# Fitting an antibody to an acidic patch on a cupredoxin domain

How can a binder cover clustered glutamates, which are costly to strip of water, while also fitting the nonpolar side chains beside them? An antibody Fv faces this problem on a cupredoxin domain-containing protein from a Bdellovibrionales bacterium. All structures and binding outcomes here are computed, and none has been measured.

Target: MTKSHFILFLLNLLIFATSLEASQYSLETKNGYFFPEVIEIPANEKVILLVKNTGSEAEEFESLELNREKIVLPGKTIKVKLGPLKPGEYSFFGEFHPNTANGKILVK

Starting Fv: VH: EVQLQQSGAELVRAGSSVKMSCKASGYNITDGKMNWVKQRPGQGLEWIGYIFAYKGIIKYNEKFKGKTTLTVDKSSSTAYMQLRSLTSEDSAVYFCARQPPKYYGSAMSYWGQGTTLTVSS VL: DIQMTQTTSSLSASLGDRVTISCRASQDTDQPVNWYQQKPDGTVKLLIYYNSNLYSGVPSRFSGSGSGTDYSLTISNLEQEDIATYFCQQKYDRTITFGGGTKLEIK

H: and L: mark the antibody's heavy and light chains, each numbered sequentially; unprefixed residues belong to the target. Each candidate is compared with the parent, the best design so far.

## Asparagine in place of H:Tyr50, proline in place of H:Tyr54

How does replacing these CDR-H2 tyrosines affect binding?

Prediction: The modelled interface deteriorates. H:Tyr50 hydrogen-bonds to Glu69 and H:Tyr54 rests on Pro98, whereas their shorter replacements make no steady contact, probably for lack of reach.

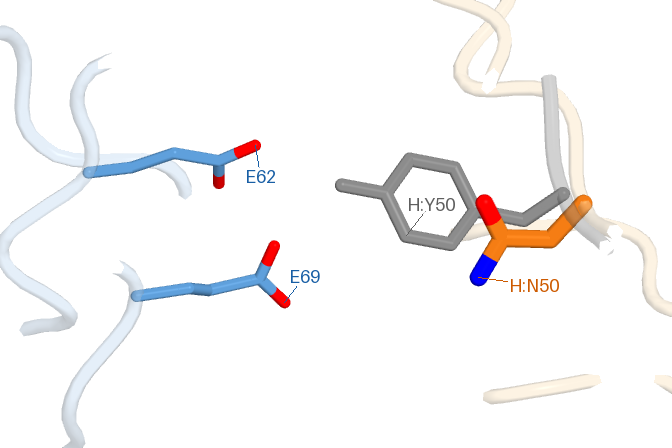
Asparagine in place of H:Tyr50 near Glu62 and Glu69, with the old side chain gray, the new orange and the target blue. Only one of the repeated predictions is pictured each time, with dashes for its possible hydrogen bonds; the description keeps to bonds found in a majority of the models.

## Arginine in place of L:Gln31, serine in place of L:Lys91

What follows when CDR-L1 gains a charge and CDR-L3 loses one?

Prediction: Predicted affinity is far lower, with no reliable bound structure. In the parent, L:Gln31 lies against Lys70 and Ile71, while L:Lys91 forms salt bridges with Glu60, Glu69 and Glu95. Serine cannot offset those charges, and arginine may repel Lys70.

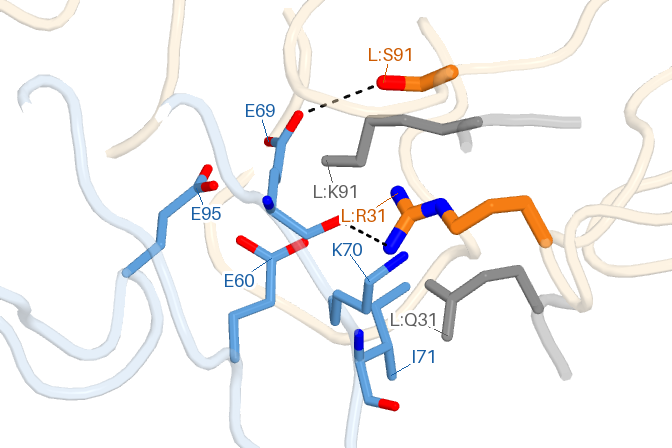
Arginine in place of L:Gln31 and serine in place of L:Lys91, with Glu60, Glu69, Lys70, Ile71 and Glu95.

## Leucine in place of H:Lys55, threonine in place of H:Gly105

How do these CDR-H2 and CDR-H3 mutations fare?

Prediction: They are predicted to impair binding. Leucine keeps the lysine's contact with Phe93 and adds Pro98, but cannot hydrogen-bond to Asn102. Threonine settles against Ile71, which glycine only grazes. Salt bridges lost elsewhere may also matter.

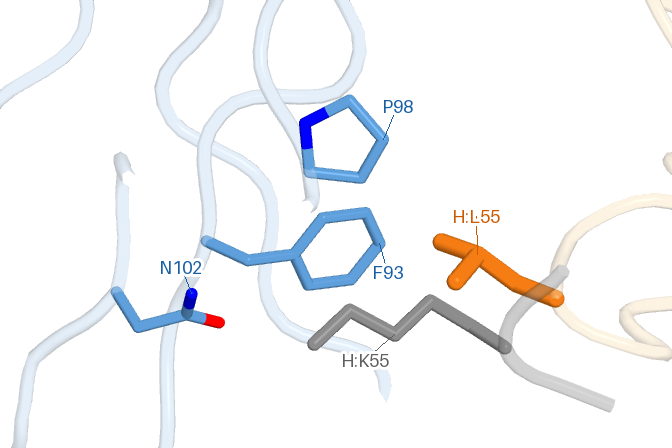
Leucine in place of H:Lys55, with Phe93, Pro98 and Asn102.

## Leucine in place of H:Lys33, glutamate in place of L:Pro32

What happens when CDR-H1 and CDR-L1 change together?

Prediction: The modelled interface deteriorates sharply, and placement becomes uncertain. H:Lys33 pairs with Glu60, Glu62, Glu69 and Glu95; L:Pro32 touches Ile71. Removing a cation while adding an acid probably leaves the cluster poorly compensated.

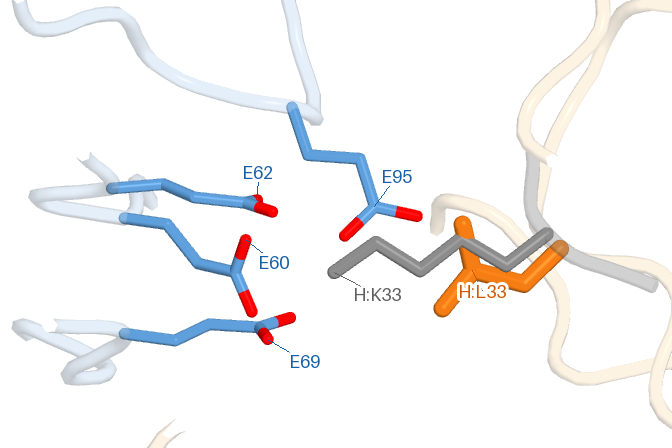
Leucine in place of H:Lys33, with Glu60, Glu62, Glu69 and Glu95.

## Methionine in place of H:Tyr54, leucine in place of L:Tyr92

Does exchanging these rings for aliphatic chains matter?

Prediction: Predicted affinity is essentially unchanged, so the parent stays. Methionine still covers Pro98, suggesting that this contact needs no ring. In CDR-L3, leucine leans on Lys70, which the tyrosine only brushes.

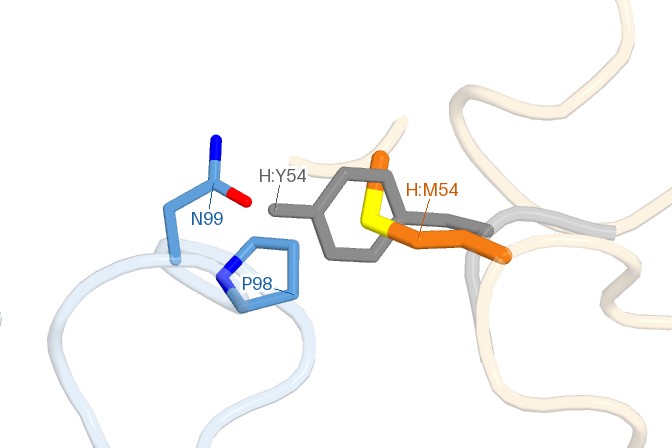
Methionine in place of H:Tyr54, with Pro98 and Asn99.

## Aspartate in place of H:Ile57, asparagine in place of L:Asp93

What does moving an acid from CDR-L3 to CDR-H2 do?

Prediction: The modelled interface holds about level. H:Asp57 trades isoleucine's Phe93 contact for Leu64, close to the like-charged Glu62. L:Asn93 loses the aspartate's packing against Arg68 and hydrogen bonds to the Glu69 backbone. These contacts leave the tolerance unexplained.

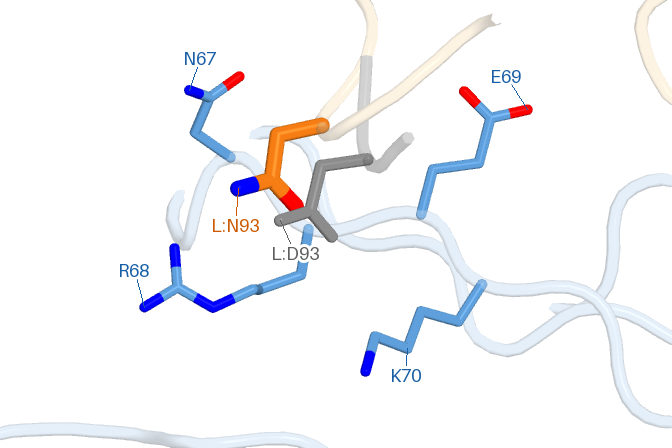
Asparagine in place of L:Asp93, with Asn67, Arg68, Glu69 and Lys70.

## Asparagine in place of H:Lys33, glycine in place of H:Tyr54

How does the heavy chain respond to smaller residues here?

Prediction: Predicted affinity is lower, and the binding arrangement is unresolved. Neutral asparagine cannot reproduce lysine's salt bridges, and glycine has no side chain for Pro98. Either loss could contribute.

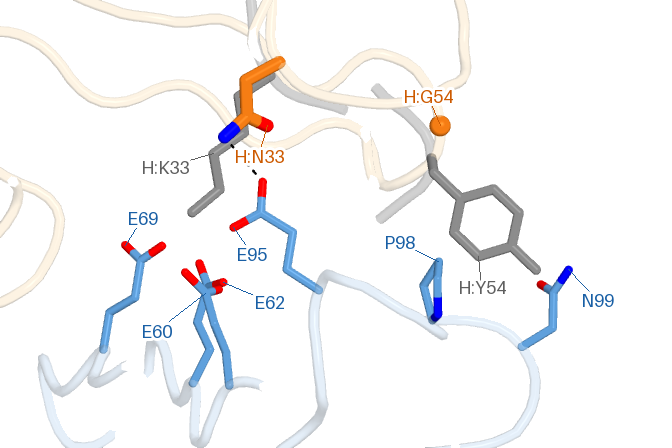
Asparagine in place of H:Lys33 and glycine in place of H:Tyr54, with Glu60, Glu62, Glu69, Glu95, Pro98 and Asn99.

## Arginine in place of H:Lys33, methionine in place of H:Lys59

What comes of replacing these lysines?

Prediction: Modelled binding stays much the same. Arginine retains the salt bridges to Glu62, Glu69 and Glu95, though not Glu60. In CDR-H2, methionine gives up only a glancing contact with Asn67. Light-chain gains may balance lost packing on Phe93.

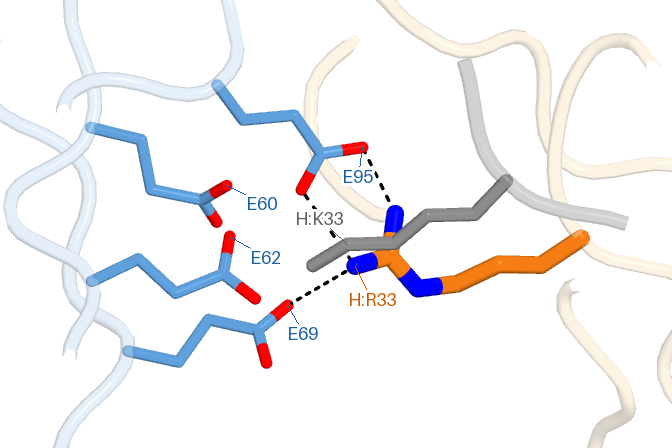
Arginine in place of H:Lys33, with Glu60, Glu62, Glu69 and Glu95.

## Glutamate in place of H:Lys55, alanine in place of L:Pro32

What does this charge reversal, paired with alanine, do?

Prediction: The pair is predicted to impair binding severely, leaving no dependable pose. Glutamate brings negative charge toward an acidic surface and cannot donate lysine's hydrogen bond to Asn102. Alanine may loosen the loop beside Ile71.

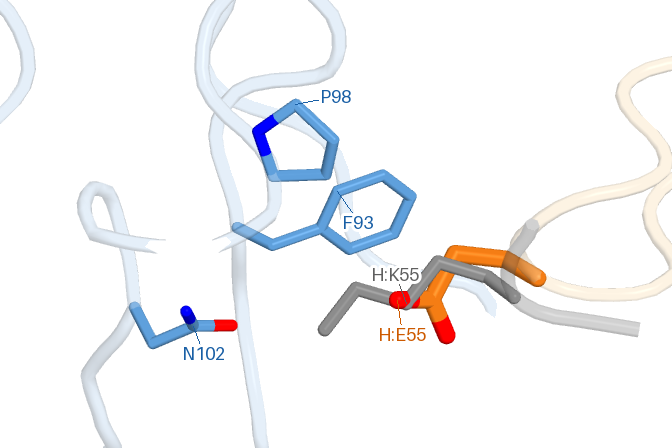
Glutamate in place of H:Lys55, with Phe93, Pro98 and Asn102.

## Valine in place of H:Phe52, isoleucine in place of H:Gly105

How do branched side chains fare in CDR-H2 and CDR-H3?

Prediction: The modelled interface deteriorates. Valine loses the ring's contacts with Phe93, Glu95 and Pro98. Isoleucine gains packing against Ile71 and Phe96, apparently too little to compensate.

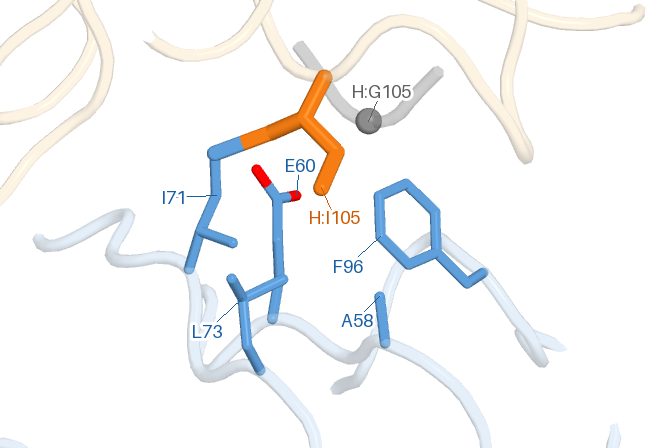
Isoleucine in place of H:Gly105, with Ala58, Glu60, Ile71, Leu73 and Phe96.

## Arginine in place of H:Lys102, valine in place of L:Asp93

What results from mutating both CDR3 loops?

Prediction: Predicted affinity falls, and the complex cannot be modelled confidently. H:Lys102 only skims Glu57, Phe96 and His97, while L:Asp93 engages Arg68 and Glu69. Valine may suit that polar spot poorly, though arginine's effect is not separable.

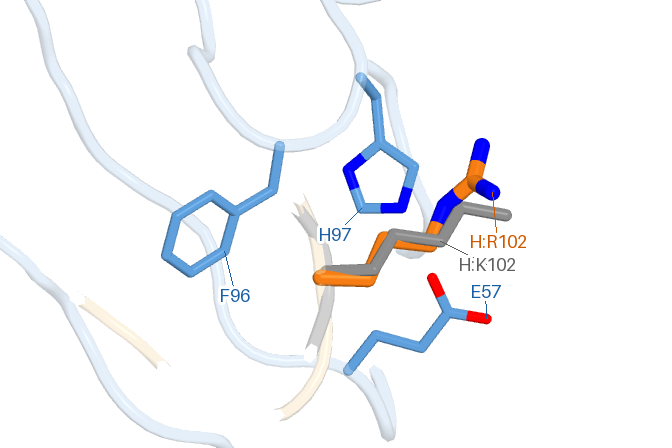
Arginine in place of H:Lys102, with Glu57, Phe96 and His97.

## Arginine in place of both H:Lys33 and L:Tyr92

How does this more positive candidate compare?

Prediction: Predicted affinity barely moves. H:Arg33 again takes over lysine's pairing with Glu62, Glu69 and Glu95. L:Arg92, replacing a peripheral tyrosine, finds no steady partner, suggesting that extra charge needs placement to help.

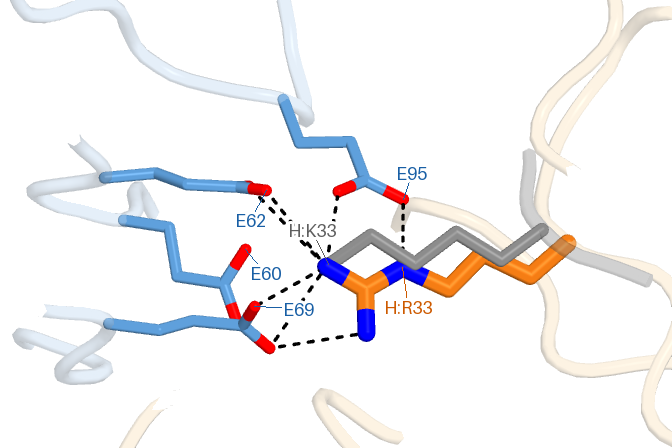
Arginine in place of H:Lys33, with Glu60, Glu62, Glu69 and Glu95.

## Aspartate in place of H:Ile57, glutamate in place of H:Gly105

What happens when the heavy chain gains these acids?

Prediction: The modelled interface improves, and this candidate becomes the parent. H:Asp57 again leaves Phe93 for Leu64, near Glu62, while H:Glu105 has no steady contact. H:Tyr103 newly touches Ala58, but the contacts do not readily explain the gain.

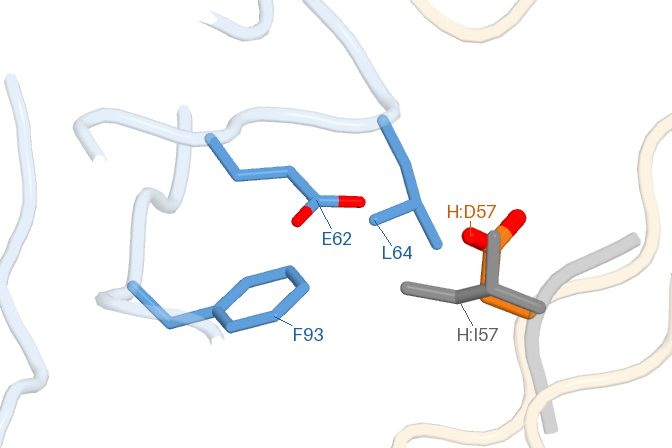
Aspartate in place of H:Ile57, with Glu62, Leu64 and Phe93.

## Phenylalanine in place of H:Tyr54, arginine in place of L:Tyr50

How do these CDR-H2 and CDR-L2 mutations fare?

Prediction: Predicted affinity is lower. Phenylalanine preserves the Pro98 contact, but arginine only grazes Leu73, where L:Tyr50 covers both Ile71 and Leu73. Lost nonpolar packing is the likelier cause.

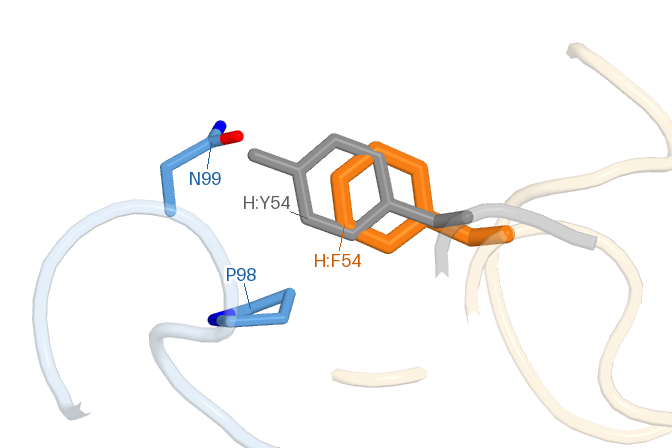
Phenylalanine in place of H:Tyr54, with Pro98 and Asn99.

## Proline in place of H:Phe52, asparagine in place of H:Tyr54

What follows from replacing these CDR-H2 rings?

Prediction: The mutations are predicted to impair binding. Neither new residue holds a steady contact, so their predecessors' packing on Phe93 and Pro98 disappears. Proline may also reshape the loop.

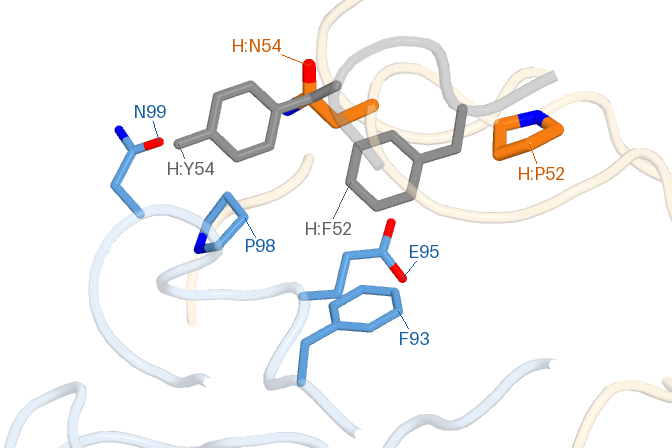
Proline in place of H:Phe52 and asparagine in place of H:Tyr54, with Phe93, Glu95, Pro98 and Asn99.

## Tyrosine in place of H:Phe52, arginine in place of L:Lys91

Do these conservative mutations matter?

Prediction: Predicted affinity is far higher, and both pass into the new parent. Tyrosine keeps Phe93 and adds packing against Glu95, as does H:Pro101. Arginine bridges Glu60 and Glu69 but gives up Glu95. A more polar ring and a broader cation may suit the acids, though neither is tested alone.

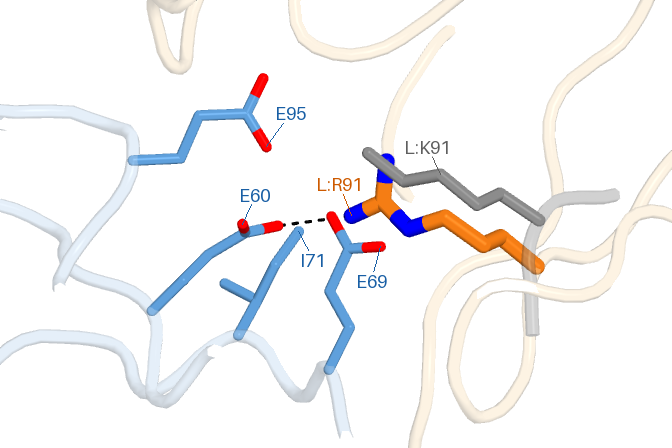
Arginine in place of L:Lys91, with Glu60, Glu69, Ile71 and Glu95.

## Leucine in place of H:Tyr54, threonine in place of H:Gln99

What do smaller side chains do in CDR-H2 and CDR-H3?

Prediction: The modelled interface improves, and both mutations are kept. Leucine maintains the Pro98 contact without tyrosine's hydrogen bond to Asn99. Threonine, like glutamine in the parent, only brushes Glu95. H:Tyr103 now reaches Ile71, which may help, although other contacts fade.

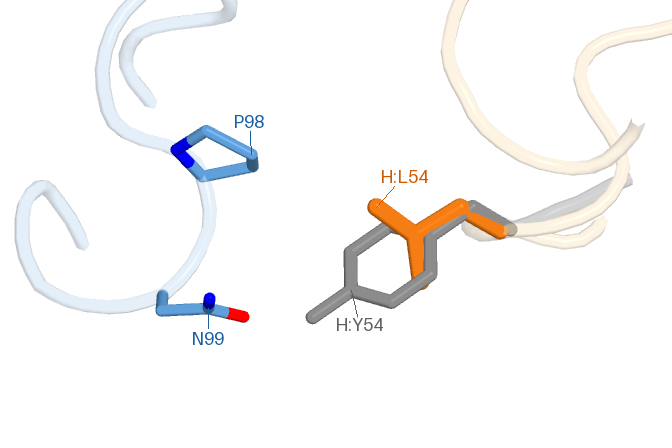
Leucine in place of H:Tyr54, with Pro98 and Asn99.

## What this target wants

The best design carries H:Tyr52, H:Leu54, H:Asp57, H:Thr99, H:Glu105 and L:Arg91. Its interface is confidently modelled, and its predicted affinity is far higher than at the start.

Final Fv: VH: EVQLQQSGAELVRAGSSVKMSCKASGYNITDGKMNWVKQRPGQGLEWIGYIYALKGDIKYNEKFKGKTTLTVDKSSSTAYMQLRSLTSEDSAVYFCARTPPKYYESAMSYWGQGTTLTVSS VL: DIQMTQTTSSLSASLGDRVTISCRASQDTDQPVNWYQQKPDGTVKLLIYYNSNLYSGVPSRFSGSGSGTDYSLTISNLEQEDIATYFCQQRYDRTITFGGGTKLEIK

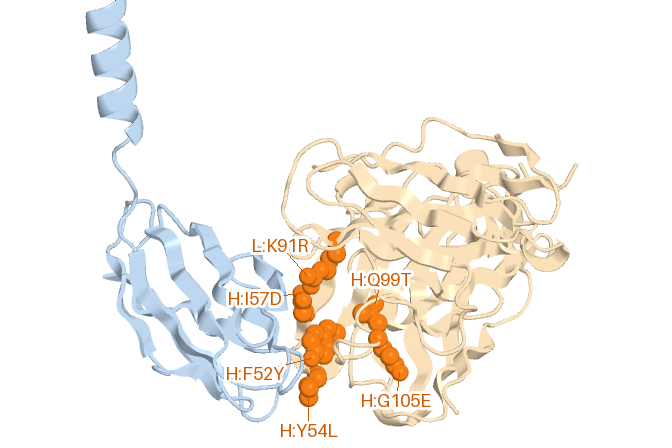
The final complex, target pale blue and binder pale orange, with side chains that differ from the start as orange spheres.

The predictions favor long cations at the acidic center: lysine or arginine at H:33 for Glu62, Glu69 and Glu95, and L:Arg91 for Glu60 and Glu69. Around them, they favor an aromatic ring at H:52 against Phe93, a sizeable hydrophobic side chain at H:54 over Pro98, and H:Lys55 reaching Asn102. H:Tyr103 and L:Tyr50 cover the nonpolar patch around Ile71, while L:Asp93 and L:Arg94 hydrogen-bond along the stretch from Leu64 to Glu69.

The predictions argue against neutralizing H:33 or L:91, shrinking H:52, or replacing H:Lys55, although all such evidence comes from paired mutations. Acids are tolerated at H:57 and H:105, suggesting that the position of a charge matters more than the total.